A helical minibinder against a bacterial AMP-binding enzyme C-terminal domain

A proline in an exposed loop lay at the centre of the site, flanked by valines and, further out, acidic side chains. The target was a bacterial AMP-binding enzyme C-terminal domain-containing protein. Nothing was measured experimentally: structures and binding effects alike were computed.

Target sequence: MKSFKRTGGENIYPAELEELLVGVPGLAEAVVIGRPDNTWGEVPLVVAVRQAESSTTDEDVLAVFVDRVARFKRPKAVTWVGALPRTAMGKVQKHVLRDDLA

Starting 75-residue minibinder: PLSIAEEARRLRREMGRIVDEAARRGRSEEGLREVLALWERYKDRFGRIIRGRFAIALRHLKRAIKRERRRRRAR

This is the structural model for those sequences.
């Protein structure tokens, strides 16, 4: 349900992108957030937690989107964090990520 | 019955689990055989949908195999 828009009115739905990240080797968990961009308004960013001793690269993660979503929807960057911030109920706090990574 | 999308999700999870477990045990040659067997089993029904993830799994396994061989030789 939650979405964000790029300059020009295109919608990007993080849940669609997050579904493609299911089962990526070496990826403990991941979410997609909108990151401010001077040209496009917002662009998708993968924020991921690496499994211990994983050698998974940014390229490995980003490859899941090739030929699966339109080019404007494809994340171009991955940011690795030690843990995703969560509420006491376990919900990922994307606003904290956006603030911390801005 | 599971939809095609749900079955693809399950296969992607299984390939990821195989790769990660094999790497954790230092047995990525075994993981490679398991992923290849999974591909052979499902490629006729799901090949277009899972080919990308299969390629990613292979890349991970090949890197892990190389690391594991180096570790064994360094001893």
């Amino acid at each position: 349900m939650k979405s964000f828009k790029r300059t020009g009115g295109e919608n990007i739905y993080p849940a669609e992108l997050e579904e493609l990240l299911v089962g990526v080797p070496g990826l403990a968990e991941a979410v997609v957030i909108g990151r401010p961009d001077n040209t496009w308004g917002e662009v998708p960013l993968v924020v991921a937690v690496r499994q211990a001793e994983s050698s998974t690269t940014d390229e490995d993660v980003l490859a899941v989107f090739v030929d699966r979503v339109a080019r404007f929807k494809r994340p171009k960057a991955v940011t690795w964090v030690g843990a995703l911030p969560r509420t006491a109920m376990g919900k990922v706090q994307k606003h904290v990520l956006r603030d911390d990574l801005a | 019955p599971l939809s095609i999308a749900e079955e693809a999700r399950r296969l992607r999870r299984e390939m990821g689990r195989i790769v990660d477990e094999a790497a954790r045990r230092g047995r990525s040659e075994e993981g490679l055989r398991e992923v290849l067997a999974l591909w052979e089993r499902y490629k006729d029904r799901f090949g277009r949908i899972i080919r990308g993830r299969f390629a990613i799994a292979l890349r991970h396994l090949k890197r892990a195999i190389k690391r594991e061989r180096r570790r064994r030789r360094a001893r």

Initially, binder Val19, Asp20 and His60 surrounded that proline, target Pro25. Arginines on the binder's first helix paired with target Glu19, and others on its second helix with target Asp60. Each variant was made from the incumbent, the best design up to that point.

The model suggested that p.Arg12Glu with p.Arg53His left affinity far lower than before. Binder Arg12 had formed a salt bridge with target Glu19, while binder Arg53 hydrogen-bonded to the target backbone at Leu20 and Val22. No reliable complex emerged, perhaps because glutamate repelled the acid or histidine lacked the reach.

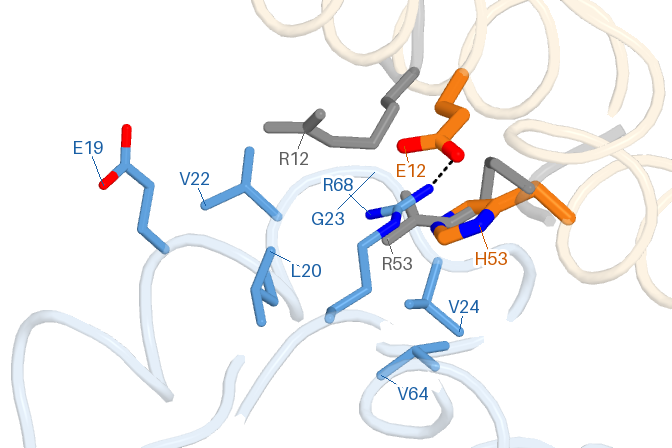
Substitutions p.Arg12Glu and p.Arg53His, with old side chains gray and new ones orange, near target Glu19, Leu20 and Val22 in blue. Dashes in these pictures mark polar contacts in a single prediction; the text counts only contacts that most of the models share.

I judged p.Ile56Leu with p.Arg59Tyr a heavy loss for predicted binding. Binder Ile56 had rested against target Ala63 and Val64, and binder Arg59 had paired with target Asp60. The variant's placement was uncertain, plausibly reflecting lost charge, altered branching or both.

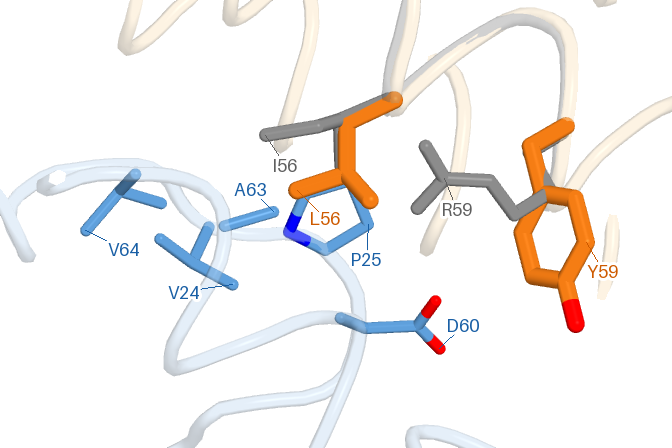
Substitutions p.Ile56Leu and p.Arg59Tyr near target Asp60, Ala63 and Val64.

The variant carrying p.Gly16Ala, p.Arg48Lys and p.His60Asn was predicted to be much the weaker binder. Binder Gly16 had grazed target Gly23 and Pro25, binder Arg48 had no persistent partner, and binder His60 had contacted target Pro25, Thr56 and Asp60. An added methyl group might have crowded the loop, but no dependable structure showed this.

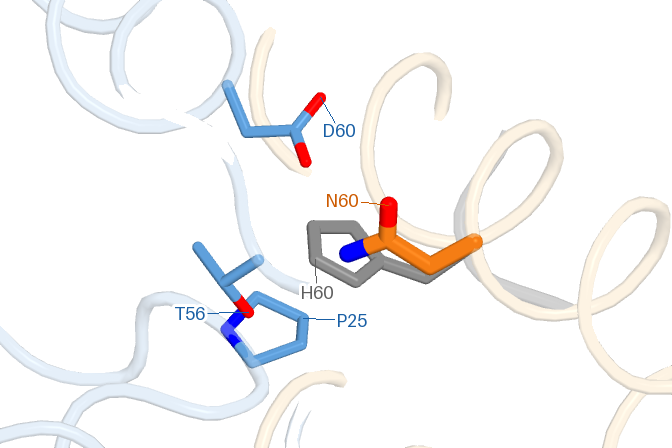
Substitution p.His60Asn near target Pro25, Thr56 and Asp60.

The pair p.Met15Phe and p.Arg48Lys was flagged for a predicted affinity gain. Binder position 15 made no lasting target contact before or after, whereas Lys48 acquired a backbone hydrogen bond to target Arg68. Binder Arg53 also reached the backbone of target Gly23, although binder Arg67 lost its bond to target Ser55. A subtle reseating of the helices may have been responsible. Both substitutions entered the incumbent.

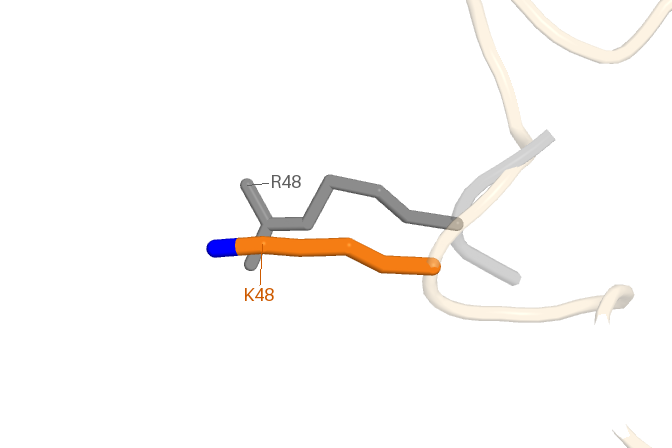
Substitution p.Arg48Lys on the binder.

The computed effect of p.Arg13Phe with p.Ile49Asp on binding was strongly detrimental. Binder Arg13 had lain against target Val22, and the backbone of binder Ile49 had bonded to target Arg68. No convincing arrangement remained. Aspartate's poor helix propensity or the ring's bulk could have contributed.

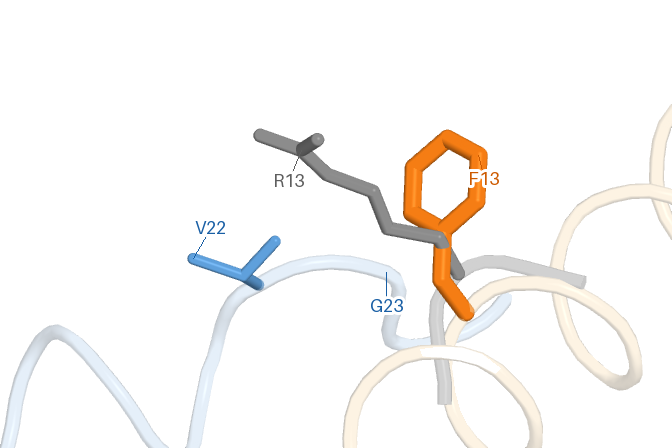
Substitution p.Arg13Phe near target Val22 and Gly23.

The model indicated that p.His60Asn with p.Arg63Trp left affinity much reduced. Both original residues had engaged target Asp60, histidine through a hydrogen bond and arginine through a salt bridge. Replacing them together may have undermined that anchor, although the new contacts could not be established.

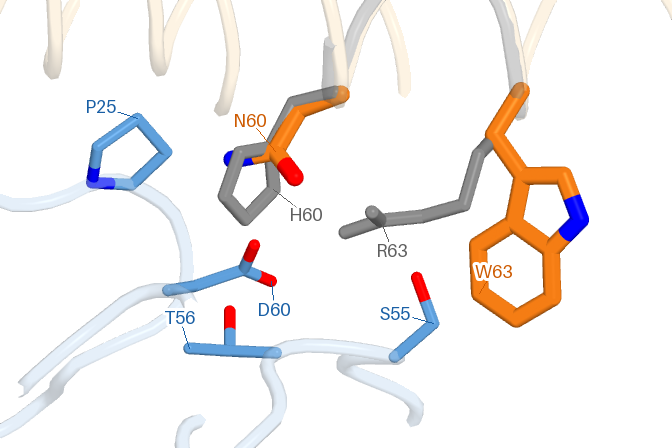
Substitutions p.His60Asn and p.Arg63Trp near target Pro25, Ser55, Thr56 and Asp60.

I counted p.Arg9Lys with p.Arg59Leu a large setback for modelled binding. The arginines had paired with target Glu19 and Asp60, respectively. Lysine retained the charge with less reach and leucine removed it, which might explain why no credible complex formed.

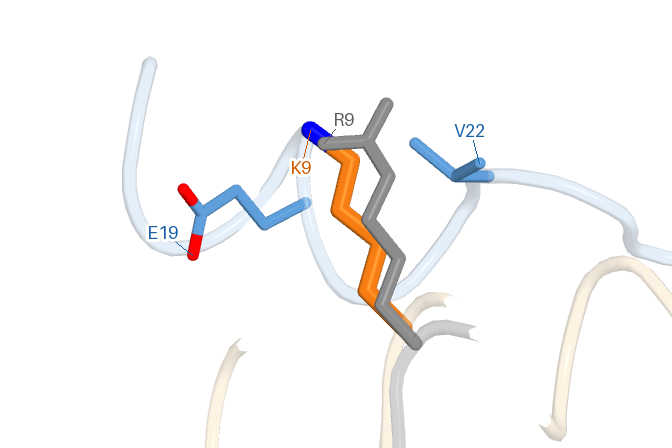
Substitution p.Arg9Lys near target Glu19 and Val22.

Built from the incumbent, the p.Ile49Leu and p.Arg53Tyr variant was expected to bind far more weakly. Binder Ile49 had bonded through its backbone to target Arg68, and binder Arg53 to the target backbone at Leu20, Val22 and Gly23. A tyrosine hydroxyl probably could not reproduce that network, but the variant's position was too uncertain to tell.

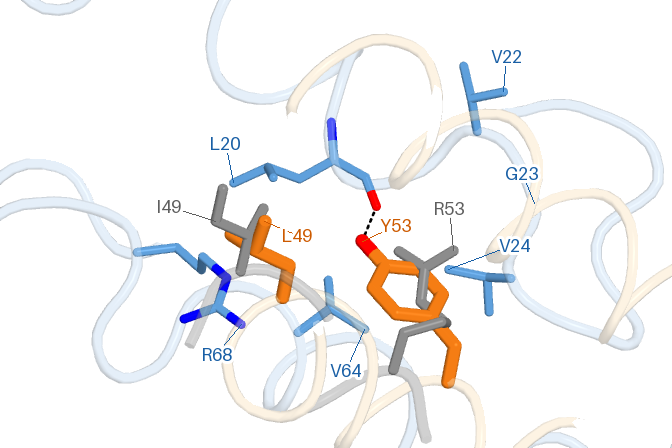
Substitutions p.Ile49Leu and p.Arg53Tyr near target Leu20, Val22, Gly23 and Arg68.

The combination of p.Asp20Asn, p.Arg53Tyr and p.His60Asn was flagged for a large predicted affinity gain. Binder Asn20 kept the bond to the backbone of target Gly26 and added Leu27, consistent with an amide's ability to both donate and accept. Binder Tyr53 retained the bond to target Leu20 and, in place of the others, spread its ring across target Val24, Pro25 and Val64. Binder Asn60 turned from target Asp60 to hydrogen-bond with target Ser54, Ser55 and Thr56.

Elsewhere, binder Gly16 and target Gly23 bonded backbone to backbone, while binder Arg63 lost its salt bridge. The tyrosine and Asn60 had each appeared in unfavorable variants, so their value probably depended on the accompanying substitutions. All three were carried forward.

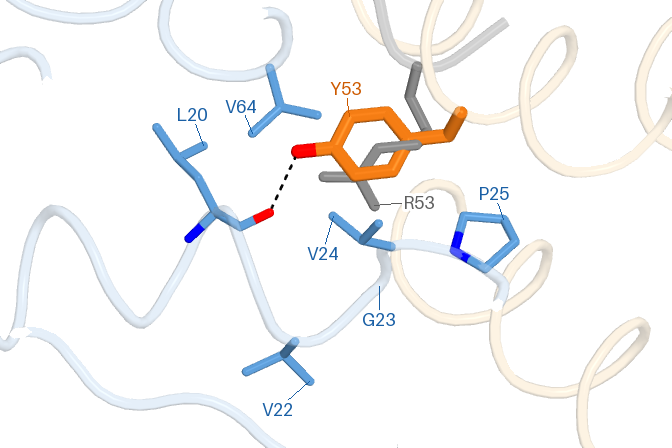
Substitution p.Arg53Tyr near target Leu20, Val24, Pro25 and Val64.

The predicted effect of p.Ile56Asp with p.Arg67Ser on binding was severely detrimental. Binder Ile56 had packed against target Pro25, Thr56 and Asp60, and binder Arg67 had paired with target Glu53. No trustworthy pose resulted, possibly because an acid now faced an acid and serine could not sustain the salt bridge.

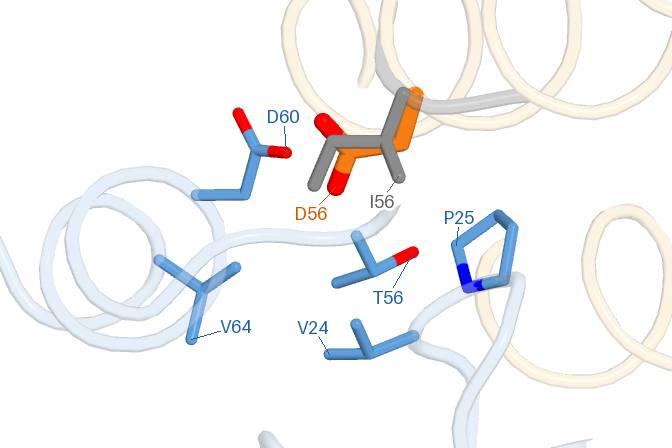
Substitution p.Ile56Asp near target Pro25, Thr56 and Asp60.

The model suggested that p.Ile49Lys, p.Tyr53Ala and p.Ile56Glu together left affinity far lower. The original side chains had covered target Arg68 and the nonpolar patch of Val24, Pro25 and Val64. Stripping away so much packing was a likely reason that no settled interface emerged.

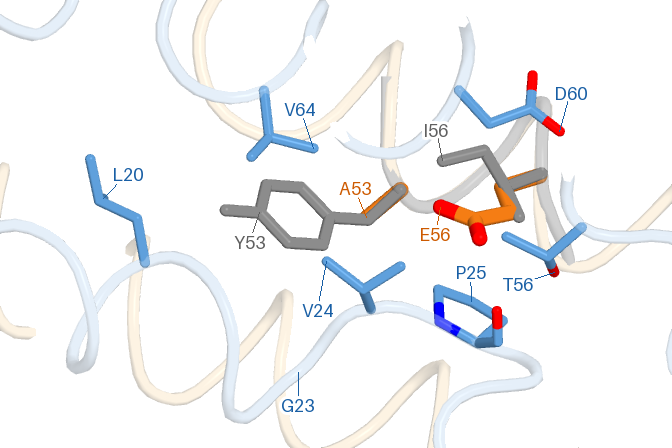
Substitutions p.Tyr53Ala and p.Ile56Glu near target Val24, Pro25 and Val64.

I rated p.Arg9Tyr with p.Arg63Phe a major loss for predicted binding. Binder Arg9 had paired with target Glu19, and binder Arg63 had leaned on target Ser55. The new contacts were unresolved, but neutral rings presumably suited these polar edges poorly.

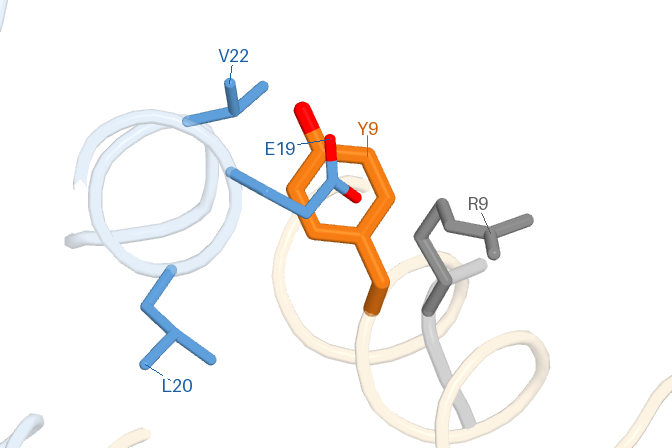
Substitution p.Arg9Tyr near target Glu19, Leu20 and Val22.

The variant combining p.Arg9Leu, p.Phe15Gln and p.Val19Ile was modelled as a much weaker binder. Leucine could not preserve the salt bridge to target Glu19, and the other substitutions altered side chains beside target Pro25. Either change could have accounted for the lack of a well-defined complex.

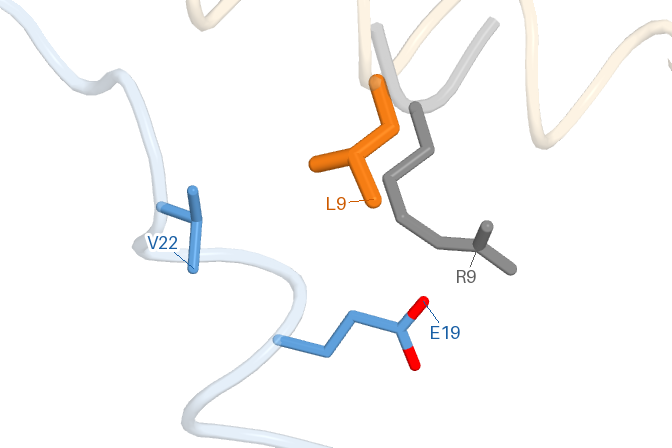
Substitution p.Arg9Leu near target Glu19 and Val22.

The set p.Phe15Tyr, p.Asn60Lys and p.Arg67Lys was flagged for a large predicted affinity loss. Binder Phe15 had only brushed the proline loop, whereas Asn60 had bonded to target Ser54, Ser55 and Thr56, and binder Arg67 to target Glu53. The variant could not be placed reliably, perhaps because lysine lacked the hydrogen-bonding geometry of either residue.

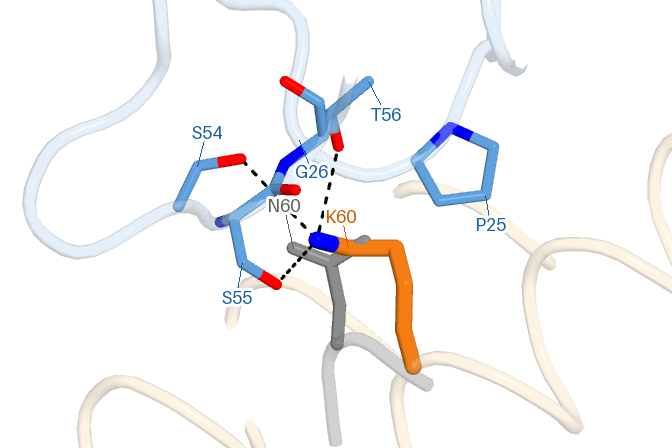
Substitution p.Asn60Lys near target Ser54, Ser55 and Thr56.

The computed effect of p.Leu11Val with p.Glu40Arg on binding was favorable. Neither position contacted the target consistently before or after. Binder Arg12 gained a hydrogen bond to the backbone of target Val22, and binder Asn60 lost its bond to target Ser54, so the contacts did not clearly explain the gain. Both substitutions were retained.

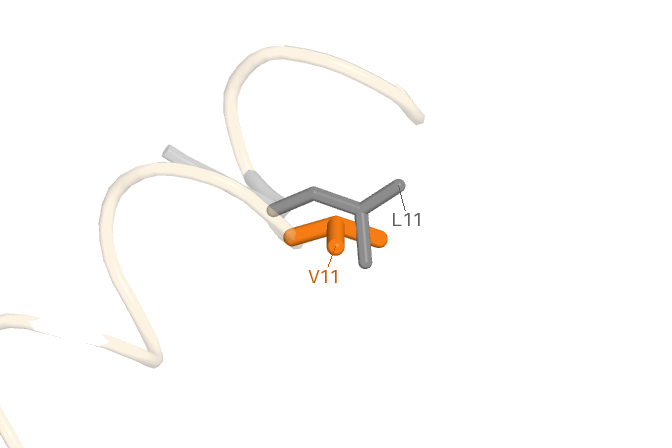
Substitution p.Leu11Val on the binder.

The model suggested that p.Arg13Thr with p.Arg59Lys left affinity about where it was. Binder Thr13 still lay against target Val22 and Gly23, and binder Lys59 kept the salt bridge to target Asp60 while losing a bond to target Ser55. Preserving packing and charge apparently sufficed, and the incumbent stayed unchanged.

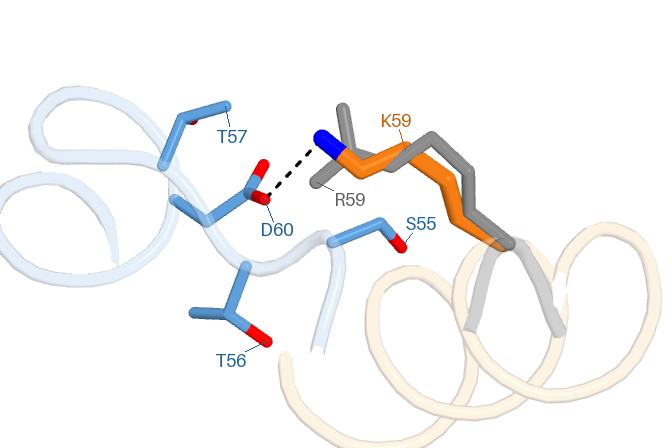
Substitution p.Arg59Lys near target Ser55 and Asp60.

The best design overall carried p.Leu11Val, p.Met15Phe, p.Asp20Asn, p.Glu40Arg, p.Arg48Lys, p.Arg53Tyr and p.His60Asn. Its interface was modelled with confidence, and its predicted binding far exceeded that of the starting design.

Final sequence: PLSIAEEARRVRREFGRIVNEAARRGRSEEGLREVLALWRRYKDRFGKIIRGYFAIALRNLKRAIKRERRRRRAR

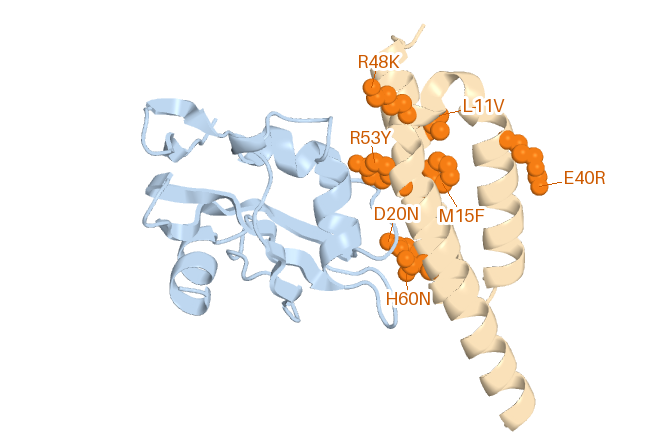
The whole final complex, with the target pale blue, the binder pale orange and the substituted side chains as orange spheres.

The predictions favored a nonpolar centre, with binder Val19, Tyr53, Ile56 and Ala57 enclosing target Pro25 and a small Gly16 allowing the backbones to meet. They favored neutral amides at binder positions 20 and 60, introduced together with the tyrosine, to hydrogen-bond with the target's loops. Around the edge they favored positive side chains: binder Arg9 and Arg12 for target Glu19, arginine or lysine at binder position 59 for target Asp60, and binder Arg67 and Arg71 for target Glu53. Although no substitution was tested alone, the predictions argued against acids at binder positions 12, 49 and 56, against cutting Tyr53 down to alanine, and against exchanging the salt-bridging arginines for uncharged residues.